The target is maestro heat-like repeat-containing protein family member 2A from Testudinoidea, and the chain used here may be only one domain of it. The binder is a 66-residue minibinder.

Target sequence: MENHAELLDCVVLLARSSPDDLIAFLLSQLEIENEAVRVASLNLLSAIVGADLPETRVKNFLIVKAVKSTFSDQTAKVRKAVLHFIRRLLSSGSVENCAAWDMVAHVFREFSVSTSKLVRRVLNT

Starting binder sequence: MTYEEFEKEFGLSEEQALIQAFGMIDIMEKMLDEELMRKNPDAPLESYERFQRYLNGEEEPEPFLN

Folding the sequences together gives this model.
Amino acid sequence: MENHAELLDCVVLLARSSPDDLIAFLLSQLEIENEAVRVASLNLLSAIVGADLPETRVKNFLIVKAVKSTFSDQTAKVRKAVLHFIRRLLSSGSVENCAAWDMVAHVFREFSVSTSKLVRRVLNT
Amino acid sequence: MTYEEFEKEFGLSEEQALIQAFGMIDIMEKMLDEELMRKNPDAPLESYERFQRYLNGEEEPEPFLN
């Protein structure tokens, strides 16, 4: 059994038994200086939203709010982890809730910013 | 926001919005892959190498398997 699969199983079990404590812990980890910790926390949050458990679904708005705040002024590794989170959230089938639509709008706005930066870089080269 | 608020701002159906969002995510991920490969050349990705050749005006002379 792979360590990754075993970790995800443990996270799902914790999310069922102690959702508030687990989510609060992972969200606090998004503020930590260590890049690898921020990426790992985003990956675990991705697993939680992908599992779409009744116990954690009510907290999706908190997770989405924190992840949106994490995207700005972050390294490429962290931003890539955020995009992976968004992909998992939108694939989970919870699109009709307000948090999912906030995230779709966020993607549209971030895409506009990202493409504008690319165009300016090309013009300045 | 609600879907109704989203639709008012962007003018897209739920299906159209999701298709576009996933496409945008794919493009942004490739842009970030290119940035990561530039800063850490020890771990080149196929998409990064292909993107760089495209930016330099080179075409793929043969099918690229990955």

Every structure described here was computed, and "better" or "worse" reflects predicted interface scores; no affinity was measured.

**Design 1: Ile19 to Val**

The Ile19 to Val form of the binder was predicted to grip the target just as tightly as the parent, meaning the best design so far, which here was the starting binder. Residue 19 sits in the binder's helix 2. Neither the original Ile nor the new Val made a steady contact with the target. The edit also took away very little, since both side chains are greasy and branched and Val is only slightly smaller. A small change in a spot that doesn't touch the partner would be expected to matter little. The parent stayed as it was.

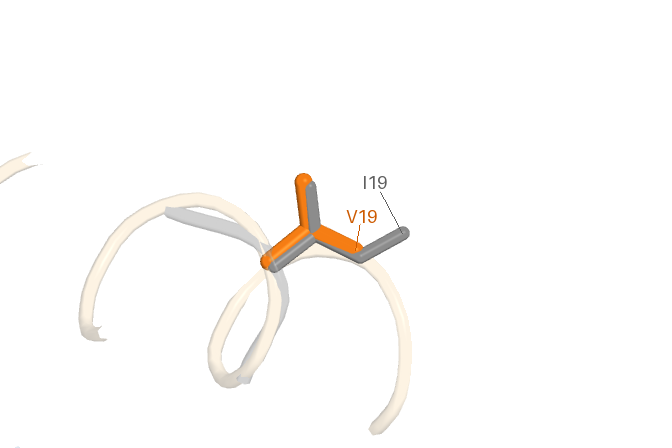
Close-up of the Ile19 to Val edit, with the old side chain in gray and the new one in orange; no target residue is close enough to be drawn in blue. Here and below, any dashes link polar atoms that lie close in one sampled model; the description keeps to bonds found in a majority of the models.

**Design 2: Tyr3 to Leu**

Computed Tyr3 to Leu vs. the parent; the outcome was strongly negative for predicted binding. Tyr3 is in the binder's helix 1, and in the parent its ring lay against the target's Trp101. With Leu there, the model could no longer place the complex with any confidence, so there are no new contacts worth reading. Leu is still hydrophobic, so greasiness alone was apparently not enough. The likeliest reason is the lost aromatic ring, which suits a broad, flat Trp well. The edit was dropped.

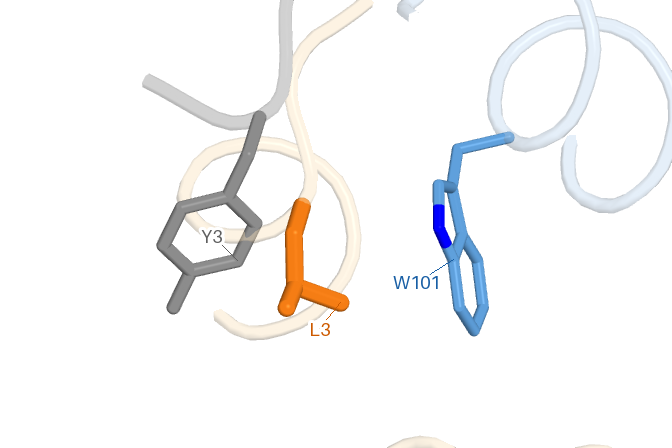
Close-up of the Tyr3 to Leu edit beside the target's Trp101.

**Design 3: Met1 to Val, with Thr2 to Trp**

Per the run, Met1 to Val together with Thr2 to Trp appeared to compromise binding badly, and the parent was kept. Both residues lie in the loop that starts the binder. In the parent, Met1 packed against the target's Trp101, Asp102 and Ala105, and its backbone hydrogen-bonded to Cys98 and Asp102. Thr2 only grazed Cys98 and Trp101. The edited pair gave no trustworthy placement on the target. One edit shortened a well-used side chain and the other put a very large one where a small one had been, so crowding at the loop is a plausible cause. The two were made together, though, and the result can't be pinned on either.

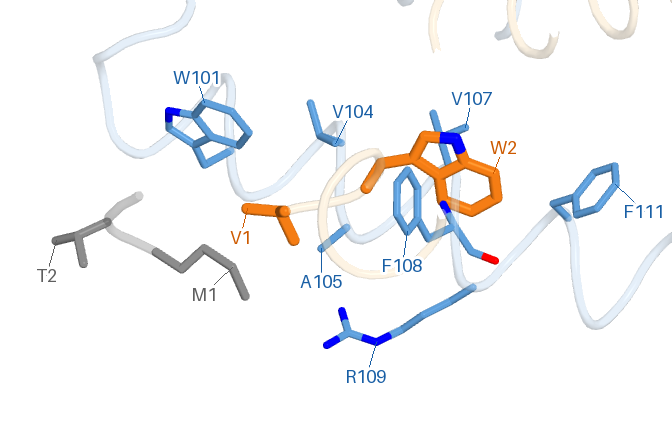
Close-up of the Met1 to Val and Thr2 to Trp edits, laid onto the earlier design's pose, with target residues including Trp101, Ala105 and Phe108.

**Design 4: Phe10 to Ile**

Under Phe10 to Ile, the predicted affinity of this binder moved sharply downward. Phe10 is in helix 1, where the parent used it to cover the target's Ala105 and Phe108. The Ile version came back without a reliable pose, so its contacts can't be compared. Ile is hydrophobic too, but it is smaller and has no ring. Losing an aromatic partner for the target's Phe108 is the simplest reading. The parent carried on unchanged.

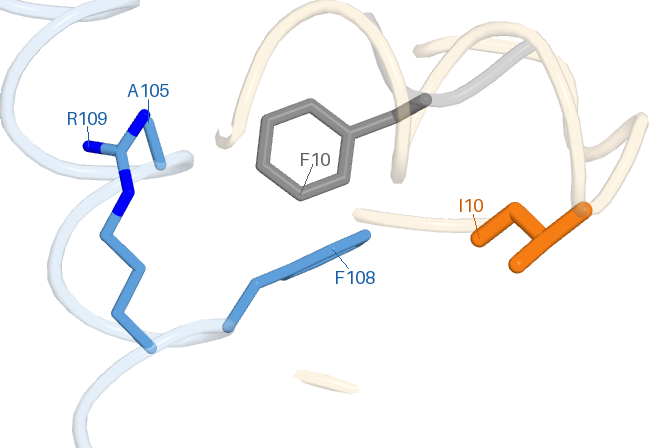
Close-up of the Phe10 to Ile edit, laid onto the earlier design's pose, with the target's Ala105, Phe108 and Arg109.

**Design 5: Phe6 to Tyr**

The Phe6 to Tyr form of the binder was predicted to grip the target far less tightly, so this edit was not kept. Phe6 is another helix 1 residue. In the parent it touched four target residues: Trp101, Val104, Ala105 and Phe108. Tyr keeps the ring and adds one hydroxyl, yet the model lost confidence in the whole arrangement. Those neighbors are mostly greasy, so the added polar group probably had no comfortable place among them. That is an inference, because there is no dependable pose to check it against.

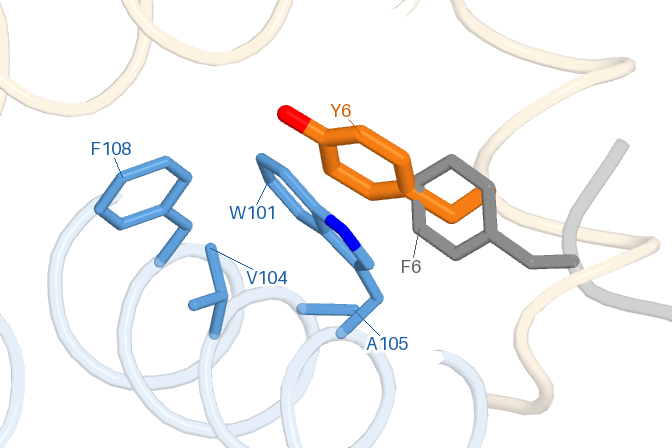
Close-up of the Phe6 to Tyr edit with the target's Trp101, Val104, Ala105 and Phe108.

**Design 6: Asp26 to Thr**

Computed Asp26 to Thr vs. the parent; the outcome was positive for predicted binding. Asp26, in helix 2, had formed a salt bridge with the target's Arg87. Thr has no charge, but it kept hold of the same Arg through a hydrogen bond. The binder's Glu29 also formed a salt bridge with Arg87 in the parent, so a second acid there may have been more than the site needed. Elsewhere, the binder's Leu18 now reached the target's Trp101, Glu29 packed on Arg87, and Pro44 met Leu118. Thr26 was carried forward into the new parent.

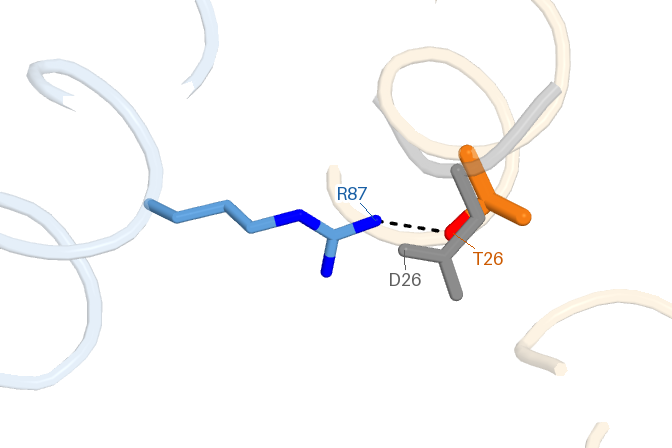
Close-up of the Asp26 to Thr edit beside the target's Arg87.

**Design 7: Leu18 to Val**

Per the run, Leu18 to Val appeared to boost binding, and it was carried forward on top of Thr26. Residue 18 is in helix 2. As Leu, it packed on the target's Val95 and Trp101; as Val, it just skimmed both. The binder's Met28 picked up the target's Val107, while Gln20 let go of Phe108 and Glu29 stopped packing on Arg87. On balance, that is less contact rather than more, so the contacts don't explain the gain. What can be said is that a smaller hydrophobic residue was accepted here.

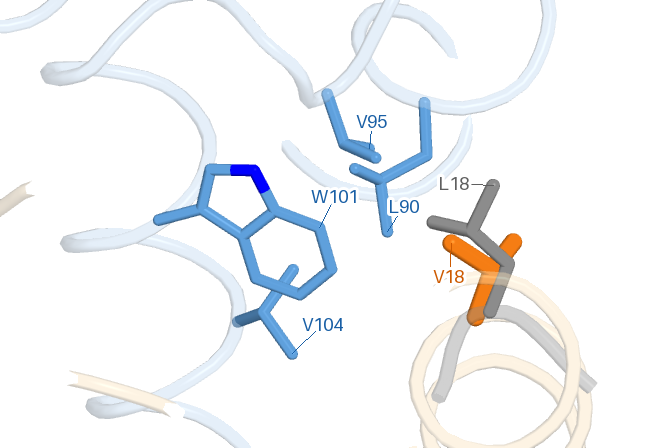
Close-up of the Leu18 to Val edit with the target's Leu90, Val95, Trp101 and Val104.

**Design 8: Leu32 to Ala**

Under Leu32 to Ala, the predicted affinity of this binder moved downward, and the parent was retained. Leu32 lies near the end of helix 2, where it covered the target's Ala76 and the carbon-rich stretches of Arg79 and Lys80. Ala still touched Ala76 and Lys80 but no longer reached Arg79. The binder's Glu35 gained a salt bridge with Arg79, but Glu34 lost one with Arg121. Contacts from Met28 to Val107 and from Leu45 to Val122 went too. Ala is probably just too short to cover this patch.

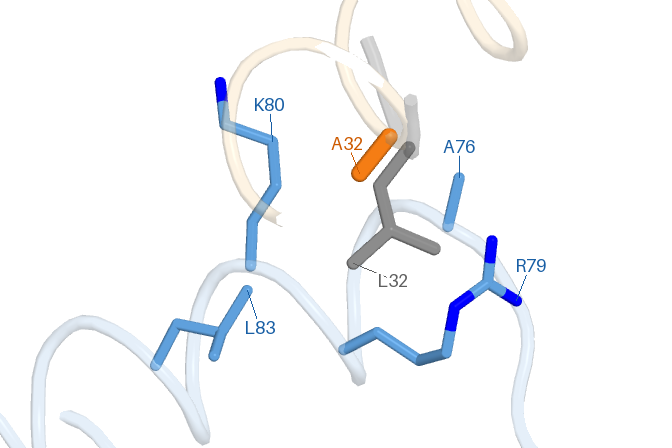
Close-up of the Leu32 to Ala edit with the target's Ala76, Arg79, Lys80 and Leu83.

**Design 9: Pro44 to Val**

The Pro44 to Val form of the binder was predicted to grip the target more tightly, and Val44 joined the parent. This position is in helix 4, where Pro had made only marginal contact with the target's Leu118. Val settled firmly against it. The binder's Met37 also reached Leu118, and Met31 reached Thr115. The price was polar: Asp33 lost its salt bridge with Lys80, Glu34 lost its one with Arg121, and Glu35 came off Ala76. A plausible reading is that better greasy cover over Leu118 outweighed those losses.

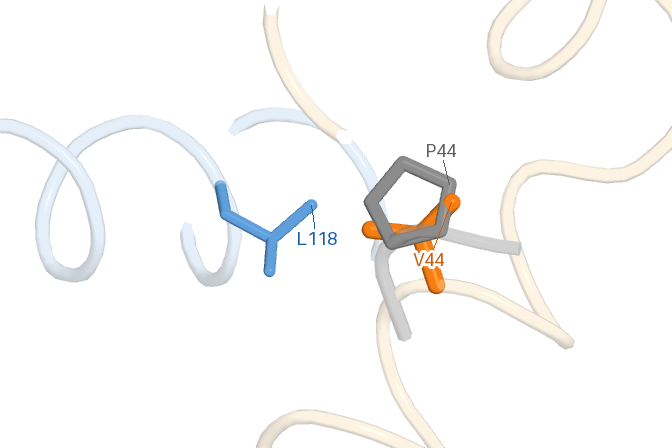
Close-up of the Pro44 to Val edit beside the target's Leu118.

**Design 10: Met31 to Ile, with Asp42 to Lys**

Computed Met31 to Ile plus Asp42 to Lys vs. the parent; the outcome was positive for predicted binding, and both edits were carried forward. Residue 31, in helix 2, packed on the target's Ser114, Thr115 and Leu118 before and after. Residue 42, in helix 4, touched Val122 only lightly in either form. The visible changes were elsewhere: the backbone of the binder's Met37 gained a hydrogen bond to Arg121, and Glu29 moved off Leu83. The direct contacts therefore don't account for the gain, and nothing here separates one edit from the other.

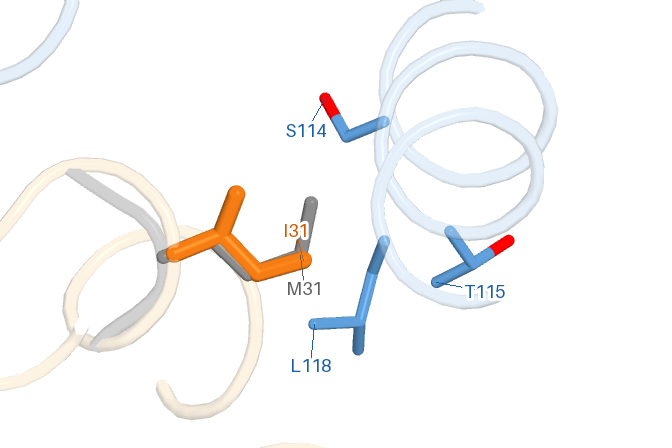
Close-up of the Met31 to Ile edit with the target's Ser114, Thr115 and Leu118.

**Design 11: Met28 to Ile**

Per the run, Met28 to Ile appeared to be neutral, so the parent stayed put. Met28 is in the middle of helix 2 and touched five target residues: Leu83, Val107, Glu110, Phe111 and Ser114. Ile kept Leu83, Glu110 and Phe111 but gave up Val107 and Ser114. Both side chains are hydrophobic, and the contacts that survived may have been enough to hold the prediction level.

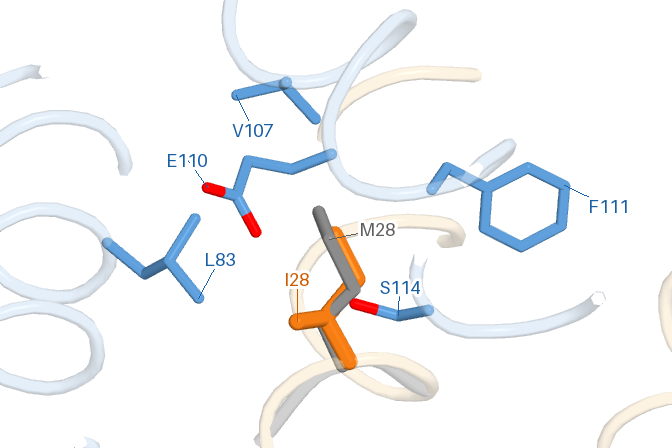
Close-up of the Met28 to Ile edit with the target's Leu83, Val107, Glu110, Phe111 and Ser114.

**Design 12: Phe10 to Tyr**

Under Phe10 to Tyr, the predicted affinity of this binder did not move, and the parent kept its Phe. This is the helix 1 position where Ile had done so badly. Tyr lost touch with the target's Ala105 but still packed on Phe108. Taken together, the two edits suggest that the ring is what counts here, and that an added hydroxyl is tolerated.

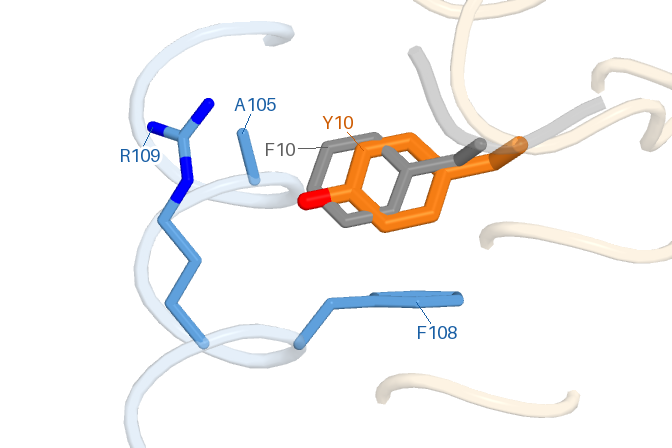
Close-up of the Phe10 to Tyr edit with the target's Ala105, Phe108 and Arg109.

**Design 13: Met37 to Asp**

The Met37 to Asp form of the binder was predicted to grip the target less tightly, and it was set aside. Met37, in helix 3, had packed on the target's Leu118 and Arg121, with its backbone hydrogen-bonded to Arg121. Asp held on to none of that, and the binder's Tyr48 also came away from Leu118. Salt bridges did appear from Asp33 to Lys80 and from Glu34 to Arg121, and Leu36 met Ala76, but they didn't make up the difference. A short, charged side chain is a poor replacement for Met against Leu118, which probably explains much of the drop.

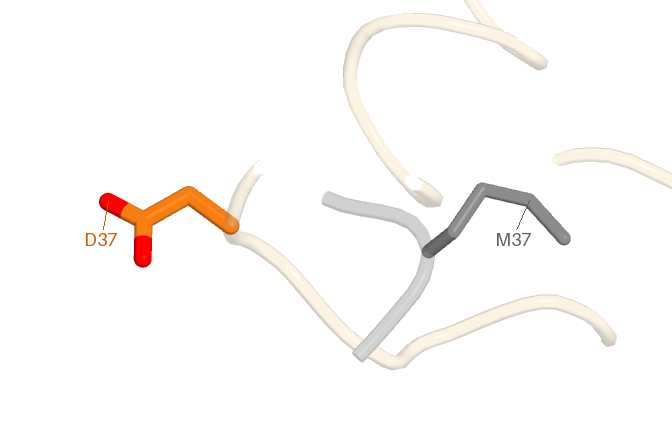
Close-up of the Met37 to Asp edit, with the old binder laid onto the new pose; no target residue is close enough to be drawn.

**Design 14: Phe22 to Ile**

Computed Phe22 to Ile vs. the parent; the outcome was flat for predicted binding, so nothing was carried forward. Phe22 is in helix 2 and packed on the target's Arg87, Leu90 and Ser91. Ile made only glancing contact with the same three. Thinner contact with no predicted cost suggests that this position contributes little, though the contacts alone would not have told you so.

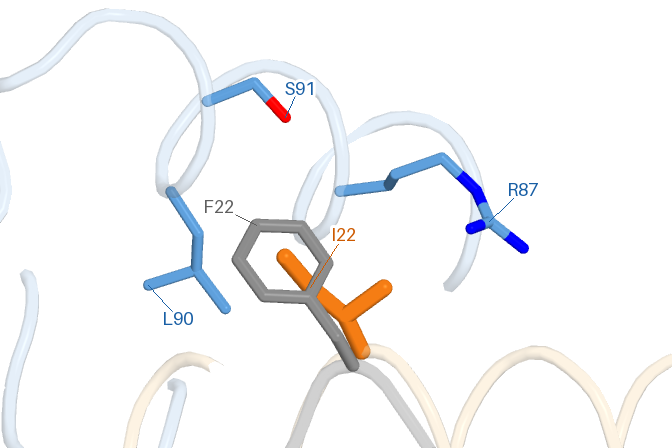
Close-up of the Phe22 to Ile edit with the target's Arg87, Leu90 and Ser91.

**Design 15: Met1 to Lys**

Per the run, Met1 to Lys appeared to compromise binding severely, and the parent was kept. In the parent, Met1 sat against the target's Trp101, Asp102 and Ala105, with a backbone hydrogen bond to Asp102. Lys found no steady contact at all, and the binder shifted on the target. Phe10 came off Ala105 and Phe108, and Leu12 came off Phe108. New contacts from Val18 and Ala21 to Trp101, plus a hydrogen bond from Glu14 to Asn97, were no compensation. A charged side chain is likely a bad fit for a spot where Met had been resting on Trp101 and Ala105.

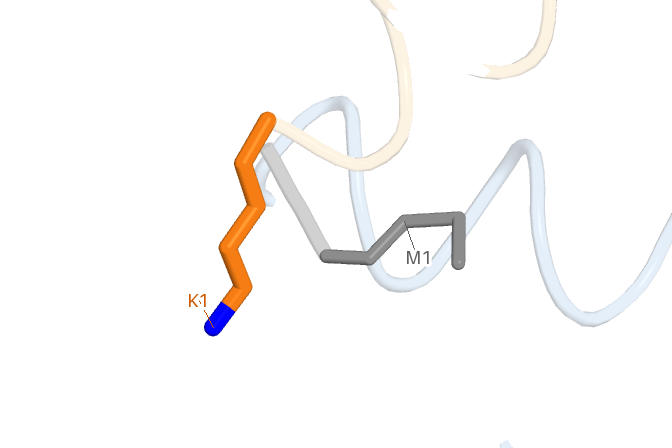
Close-up of the Met1 to Lys edit, with the old binder laid onto the new pose; no target residue is close enough to be drawn.

**Design 16: Ile27 to Val, with Tyr48 to Ser**

Under Ile27 to Val combined with Tyr48 to Ser, the predicted affinity of this binder moved far downward, and neither edit was kept. Residue 27, in helix 2, packed on the target's Phe111 as either Ile or Val. Tyr48, in helix 4, had covered Phe111, Thr115, Leu118 and Val119, and Ser touched none of them. Met37 also lost Leu118 and its backbone hydrogen bond to Arg121. The small, polar Ser is the natural suspect, but the edits were not tested apart.

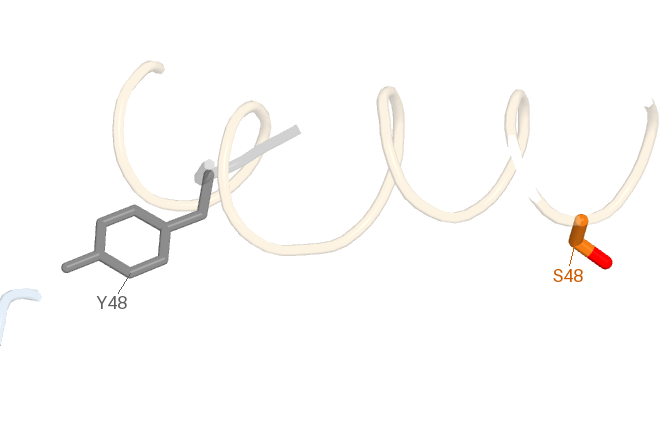
Close-up of the Tyr48 to Ser edit, with the old binder laid onto the new pose; no target residue is close enough to be drawn.

**Design 17: Met24 to Tyr**

The Met24 to Tyr form of the binder was predicted to grip the target far less tightly, and the parent stood. Residue 24, in helix 2, packed on the target's Val107, Phe108 and Phe111 in both forms, so the local contacts don't explain the fall. The visible damage was at Met37, which lost Leu118 and Arg121 altogether. Tyr is bulkier and more rigid than Met, and it may have fit only by disturbing the rest of the binder.

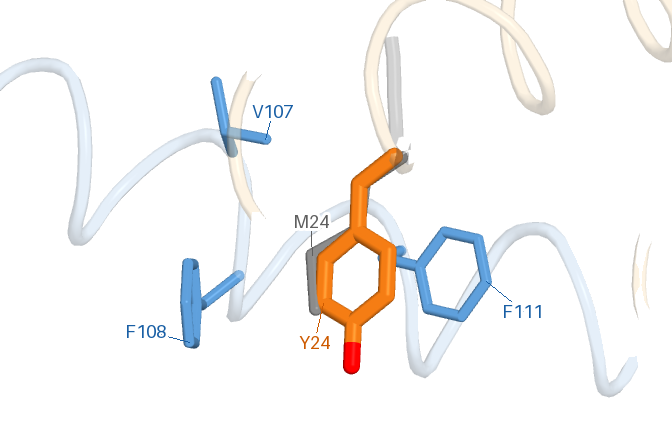
Close-up of the Met24 to Tyr edit with the target's Val107, Phe108 and Phe111.

**Where it ended up**

The overall best was the parent as it stood after Design 10, carrying Val18, Thr26, Ile31, Lys42 and Val44. It was predicted to be far better than the starting binder.

Final binder sequence: MTYEEFEKEFGLSEEQAVIQAFGMITIMEKILDEELMRKNPKAVLESYERFQRYLNGEEEPEPFLN

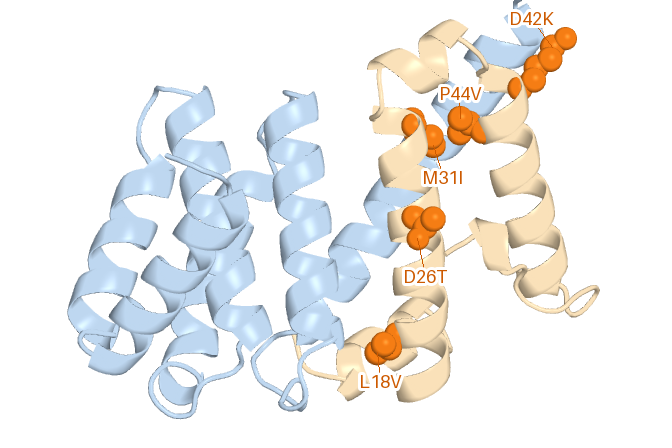
The whole final complex, with the target in pale blue, the binder in pale orange, and the side chains that differ from the start shown as orange spheres.

**What this target wants from a binder**

The predictions favor a mostly greasy binder face, with aromatic rings in particular places. Around the target's Trp101, Ala105 and Phe108, keep Tyr at 3 and Phe at 6, and an aromatic at 10, where Phe and Tyr scored alike but Ile failed. Keep Met at 1: Lys did very badly, and so did Val, though Val was only tried alongside Trp at 2.

Along helix 2, Met24 should stay rather than become Tyr, and Leu32 needs more length than Ala offers. Thr was preferred to Asp at 26, facing Arg87, and Val to Leu at 18. Positions 19, 22 and 28 tolerated smaller or reshaped hydrophobic residues.

Around Leu118, the predictions favor hydrophobic cover: Val over Pro at 44, and Met over Asp at 37. Tyr48 looks worth keeping, but its loss was only tested together with a change at 27. Ile31 and Lys42 helped as a pair, with their separate shares unknown.

The main things to avoid are charge at positions 1 and 37, ring loss at 3 and 10, and even a single added hydroxyl at 6. Extra salt bridges are no substitute for greasy contact: designs that gained them still fell when a key hydrophobic residue was lost.